A phenylalanine on a helix, flanked by charged and polar side chains, is the landmark of this site. The target is an HTH cro/C1-type domain-containing protein from Erysipelotrichales, possibly just one domain of it, and the binder is a 116-residue nanobody.

Target: MYLQKNFNYLKKKNNLTYRDIRSFLKCGTETINIVSNGDQNNVRIEIVVKLAELLNVSLDELVKIDLENLEKNT

Starting nanobody: QVQLQESGGGLVQPGGSLRLSCAASGDISSFHILGWYRQSPGKQRELVATIINGRVLTHVYSVKGRFTISRENAKNAWYLQMNSLKPEDTGVYYCHAIDDDEVESWGQGTQVTVSS

The predicted pose of the binder on its target:
């Protein structure tokens, strides 16, 4: 699963701060810490759906595809 | 918390254009997030476009390249320019804001109908 890697990659690519993401998701710092560097298997599905929306990718792309590696090879 | 009012909705033919406006009751220049959402029949409300910290960030995949968000701080307003409209764009469009204190506000919604 590439959720954590893709989150960190897309956040940097879009110049988003952690505050921007917390505000959009309406979540606390703990939720963002889990996604960013915790156990990505503990992220609630509703957070993953909202991240896909914010980061402008499909759920399939966000979770199943290594987006940084894909961009480097295209 | 500010009051938000949408305008500019209506009936339009496929391929047409429409410009939605959101008027705020107060100063928006320091707002963290400005946005447009829509809700189609039988679906959840979805993000259409947003400005975060003055950066235009997202055009939802299904509307990419057709819709543009912009802001006019002097008028306490932001806009959604909708081009090349399709029947699937039919729905209620809501303006949305999060201020510098993270207080969220929503408009009442404006109907957009794309039909021949």
């Amino acid at each position: 699963m590439y959720l954590q890697k893709n989150f960190n990659y897309l956040k940097k690519k879009n110049n988003l701060t952690y505050r921007d993401i917390r505000s959009f998701l309406k979540c606390g710092t703990e939720t963002i810490n889990i996604v960013s560097n915790g156990d990505q298997n503990n992220v609630r599905i509703e957070i993953v759906v909202k991240l896909a929306e914010l980061l402008n990718v499909s759920l399939d792309e966000l979770v199943k595809i290594d987006l940084e590696n894909l961009e480097k090879n295209t | 918390q500010v009051q938000l009012q949408e305008s500019g909705g209506g009936l339009v033919q496929p391929g047409g254009s429409l410009r939605l406006s959101c008027a705020a009751s107060g100063d928006i220049s320091s707002f963290h997030i400005l946005g447009w959402y829509r809700q189609s029949p039988g679906k959840q409300r979805e993000l259409v476009a947003t400005i975060i910290n003055g950066r235009v960030l997202t055009h939802v995949y299904s509307v990419k390249g057709r819709f543009t968000i912009s802001r006019e701080n002097a008028k306490n307003a932001w806009y959604l320019q909708m081009n090349s409209l399709k029947p699937e764009d039919t729905g209620v469009y809501y303006c949305h804001a999060i201020d510098d204190d993270e207080v969220e506000s929503w408009g009442q919604g404006t109907q957009v109908t794309v039909s021949s």

Numbering runs sequentially along each chain, not by an antibody scheme. Every structure and effect here is computed, with no experiment to confirm it. Substitutions are always in the nanobody, and each mutant is compared with the reference, the best design so far.

## Mutant 1: CDR1 and CDR3

What do H32Q, I33S and E102Y do together?

Prediction: The effect is strongly negative. In the reference, H32 hydrogen-bonds to target D20 and S23, I33 rests against target S23 and F24, and E102 forms a salt bridge with target R19. The mutant has no reliable pose, and no substitution can be singled out.

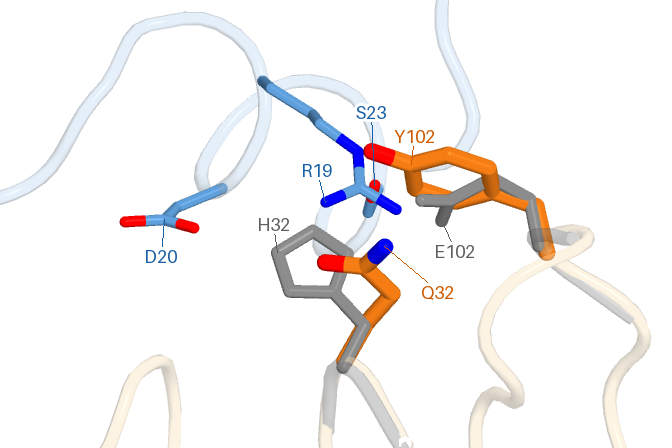
E102Y and H32Q, laid onto the earlier pose near target R19, D20 and S23, with old side chains gray, new ones orange and target residues blue. Here and below, any dashes link polar atoms that lie close in one sampled model; a bond that most other predictions lack is treated as absent in the text.

## Mutant 2: Positions 30 and 102

How do S30R and E102D fare?

Prediction: The pair is damaging. Position 30 makes no lasting contact either way, and the shorter D102 still bonds to target R19 and S23. Elsewhere, however, H32 loses its hydrogen bond to target D20, and D100 its salt bridge with target R19.

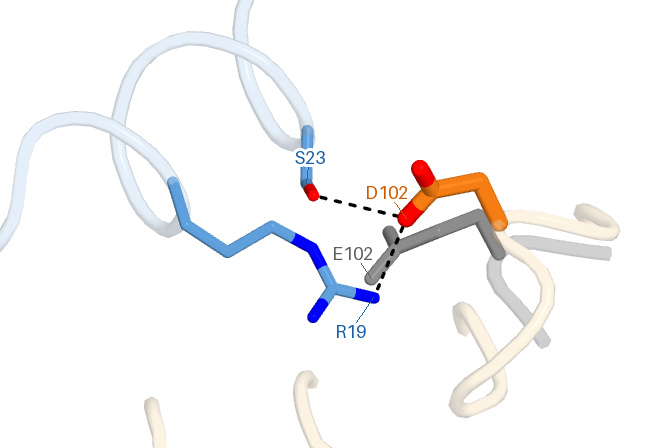
E102D with target R19 and S23.

## Mutant 3: Charge reversal

What happens with E102R?

Prediction: The effect is negative. The arginine gives up glutamate's bonds to target R19 and S23. It reaches the backbone of target C27 but sits near target R22, where like charges may repel.

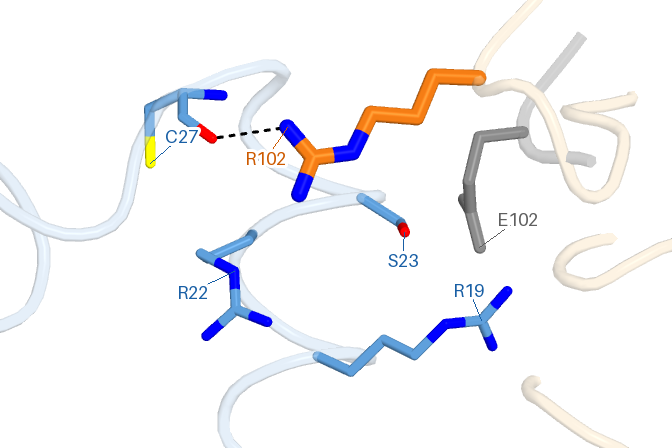
E102R with target R19, R22, S23 and C27.

## Mutant 4: Threonine in CDR1

What does I33T do?

Prediction: It is severely damaging, and the model cannot place the nanobody with confidence. Threonine is smaller and more polar than isoleucine, so it probably covers target F24 less well.

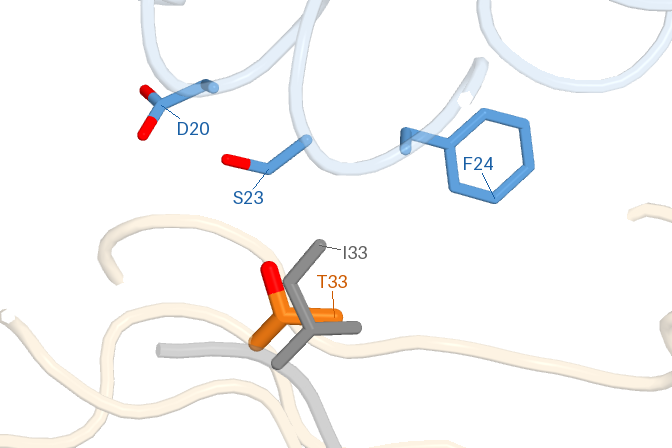
I33T with target D20, S23 and F24.

## Mutant 5: Methionine in CDR3

How does I98M fare?

Prediction: The effect is strongly negative, with no dependable pose. I98 only grazes target S23, so its contacts do not explain this.

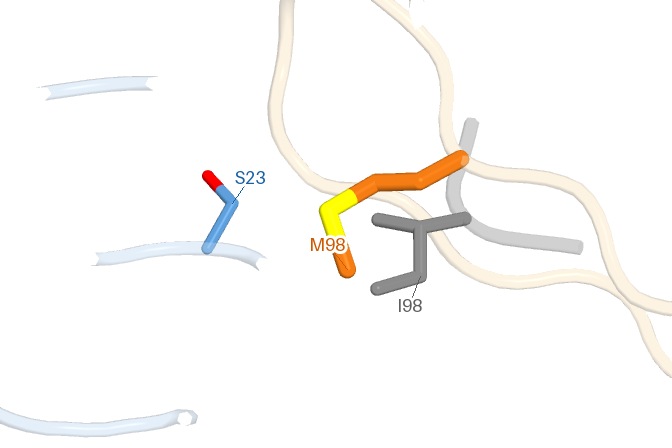
I98M with target S23.

## Mutant 6: Positions 34 and 58

What comes of L34D with T58V?

Prediction: Together they are damaging. Valine loses threonine's faint contact with target N56, and position 34 stays off the interface. A charge there might disturb the nanobody's own packing, but the substitutions are not separated.

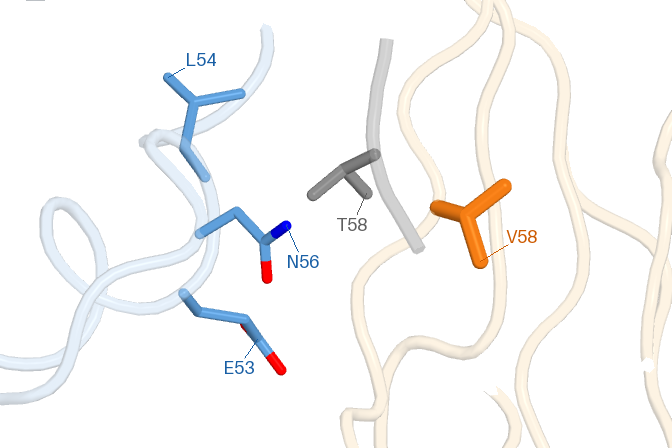
T58V with target E53, L54 and N56.

## Mutant 7: CDR1 and CDR2

What about I33V plus R55N?

Prediction: The effect is sharply negative, leaving no trustworthy pose. Valine offers target F24 less surface, while asparagine cannot reproduce R55's salt bridge with target D20. Either could be responsible.

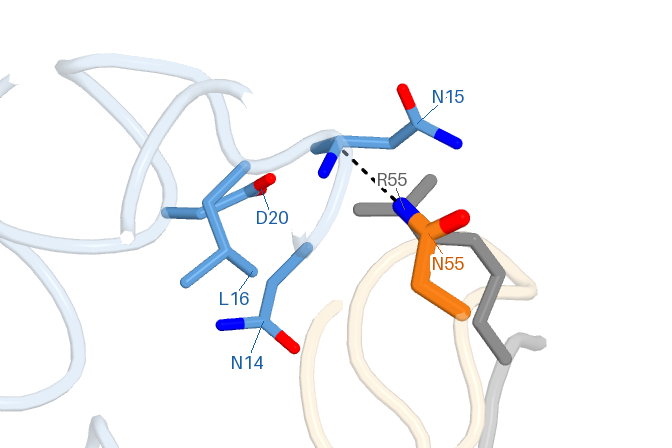
R55N with target N14, N15, L16 and D20.

## Mutant 8: Two aromatics

What do V56Y and H96W do?

Prediction: They are advantageous, and this mutant becomes the reference. V56 had no stable contact, whereas Y56 lies against target N14, L16 and L54 and hydrogen-bonds to target N14, N56 and the L54 backbone. A ring with a polar tip plausibly suits this mixed patch. Position 96 makes no consistent contact before or after, which suggests, without proving, that tyrosine drives the gain.

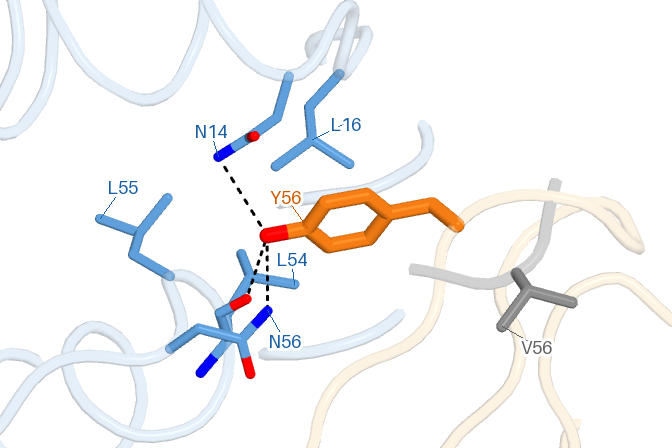
V56Y with target N14, L16, L54, L55 and N56.

## Mutant 9: Positions 32 and 56

How do H32R and Y56F fare?

Prediction: The effect is strongly negative, and the pose moves. R32 forms a salt bridge with target D20 but brings its positive charge close to target R19. F56, lacking the hydroxyl, keeps none of tyrosine's contacts. Both may contribute.

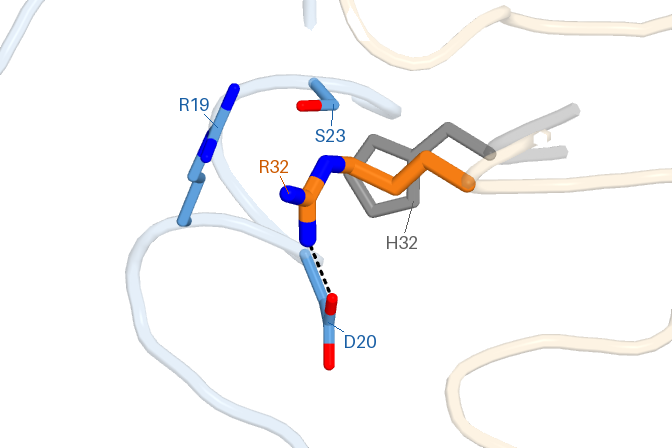
H32R with target R19, D20 and S23.

## Mutant 10: All three loops

What follows from I33M, Y56V and E102F?

Prediction: The trio is highly damaging and displaces the nanobody. M33 still touches target F24 but swaps target S23 for D20. V56 loses the tyrosine's contacts, and F102 merely leans on target R19 and S23, where glutamate made polar bonds.

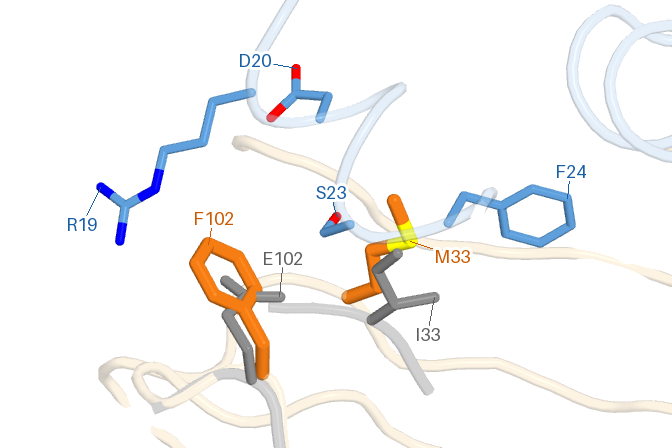
I33M and E102F with target R19, D20, S23 and F24.

## Mutant 11: Ring size

What does Y56W do alone?

Prediction: The effect is strongly negative. Tryptophan makes no sustained contact, and nearby T58 comes away from target L54. Since valine and phenylalanine also lose touch here, the patch seems to need tyrosine's particular shape and hydroxyl.

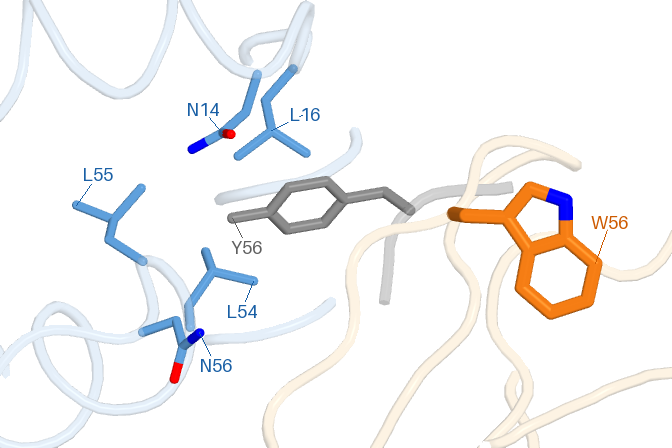
Y56W with target N14, L16, L54, L55 and N56.

## Mutant 12: Polar side chains

How do G54N, T58N and E102D combine?

Prediction: They are damaging. Position 54 stays clear of the target, and D102 keeps glutamate's partners. N58 trades packing on target L54 for hydrogen bonds to the backbone of target E53 and L54, while Y56 and L57 lose theirs to target N56. The new bonds apparently do not compensate.

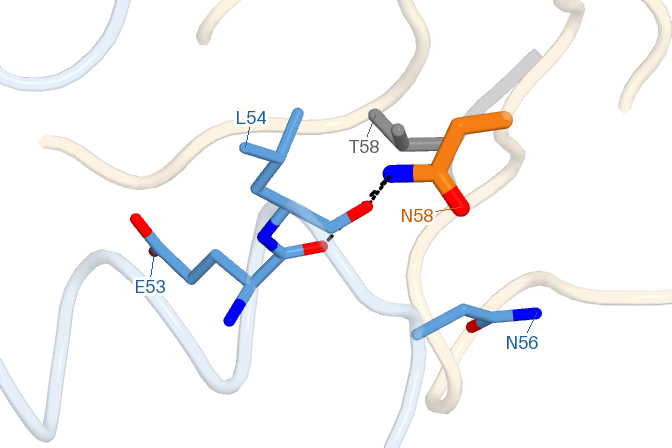
T58N with target E53, L54 and N56.

## Mutant 13: Serine in CDR1

What is the effect of H32S?

Prediction: It is strongly negative. Histidine packs against target R19 and bonds to target D20 and S23, whereas serine only brushes S23. E102 also loses its bonds to the target, so histidine may organize this polar cluster.

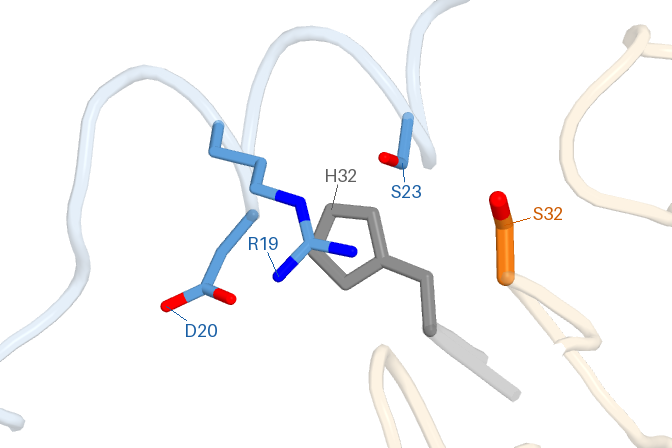
H32S with target R19, D20 and S23.

## Mutant 14: Within CDR2

What do I52F and Y56V do?

Prediction: The pair is severely damaging, and no convincing pose emerges. I52 sits against target D20, where a ring may fit poorly, but losing Y56 could be enough by itself.

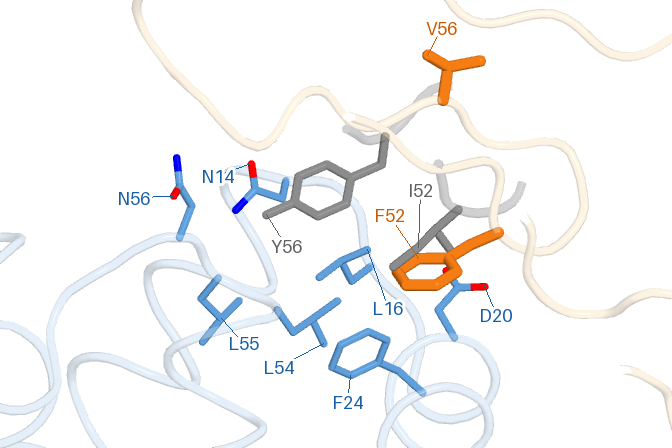
I52F and Y56V with target N14, L16, D20, F24, L54, L55 and N56.

## Mutant 15: Valine in CDR2

How does T58V fare alone?

Prediction: The effect is positive, making this the new reference. Replacing a hydroxyl with a methyl extends the packing from target L54 to F24, and I52 now reaches target F24 too. A nonpolar side chain likely suits this hydrophobic surface. Mutant 6 also carried V58, but with L34D and without Y56 or W96.

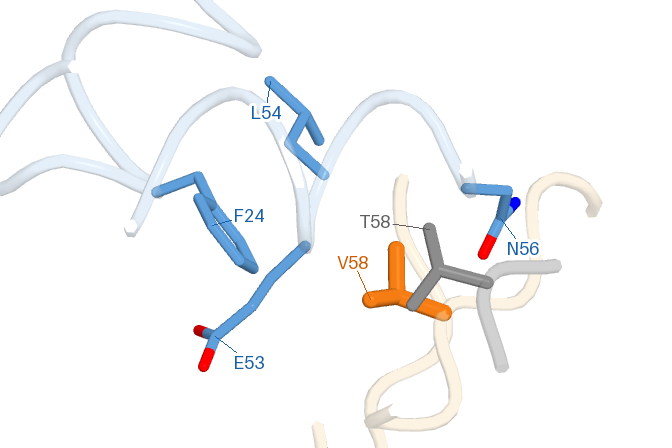
T58V with target F24, E53, L54 and N56.

## Mutant 16: Positions 30, 56 and 96

What happens with S30R, Y56V and W96H?

Prediction: The effect is strongly negative. R30 finds no partner, V56 forfeits the patch around target L16 and L54, and H96 loses the contact W96 now makes with target K26. Undoing mutant 8's substitutions is the likeliest cause.

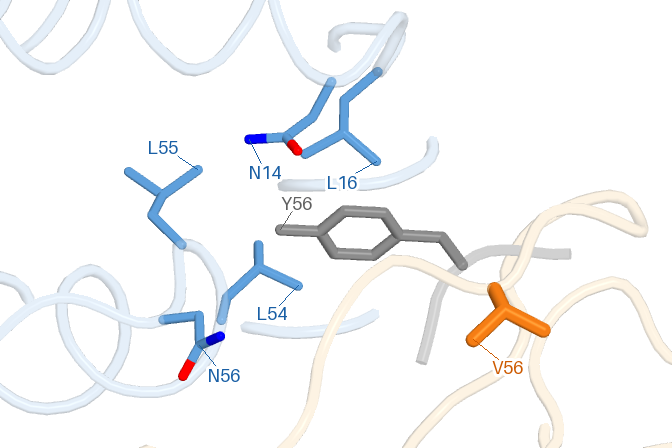
Y56V with target N14, L16, L54, L55 and N56.

## Mutant 17: Within CDR3

What do I98M, D99N and E102R do together?

Prediction: They are advantageous, and all three are kept. M98 extends isoleucine's packing from target S23 to K26, while N99 drops a marginal contact with target R19. R102 leaves target R19 and S23 to lie along target K26 and hydrogen-bond to its backbone. I98M and E102R were each damaging alone in the starting design, so their value seems to depend on context, and none of the three earns individual credit.

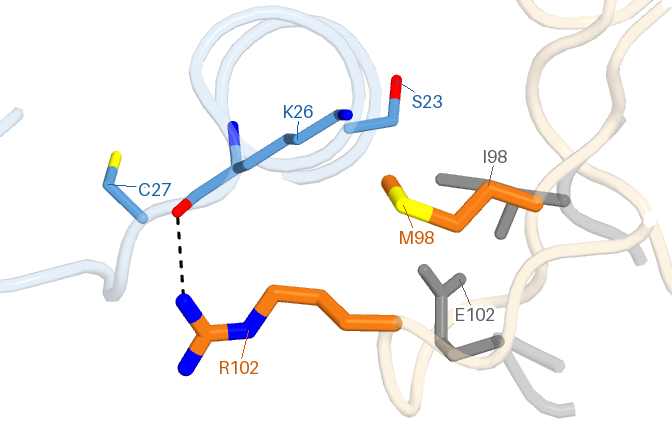
E102R and I98M near target S23, K26 and C27, with the old binder laid onto the new pose.

## What the target wants

Mutant 17 is the best design overall, predicted to be far better than the start, with a confidently modelled interface. It carries V56Y, T58V, H96W, I98M, D99N and E102R.

Final nanobody: QVQLQESGGGLVQPGGSLRLSCAASGDISSFHILGWYRQSPGKQRELVATIINGRYLVHVYSVKGRFTISRENAKNAWYLQMNSLKPEDTGVYYCWAMNDDRVESWGQGTQVTVSS

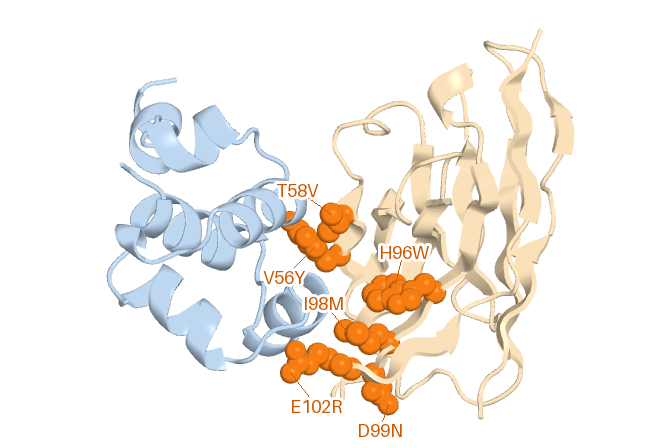
The final complex, with the target pale blue, the binder pale orange and side chains that differ from the start as orange spheres.

The predictions favor aliphatic side chains around target F24, supplied by binder I33, L47, I52 and V58. They favor tyrosine at binder position 56, packed against target N14, L16 and L54 and bonded to the L54 backbone.

Target R19 and D20 are best met by binder H32, with salt bridges from binder D100 and R55 respectively. Target K26 takes packing from binder W96, M98 and R102, a hydrogen bond from Y37 and a salt bridge from E104.

The predictions argue against replacing binder H32, I33 or Y56, since every mutant that does so fares far worse. They also caution against assuming that a substitution, particularly in CDR3, behaves the same way in every background.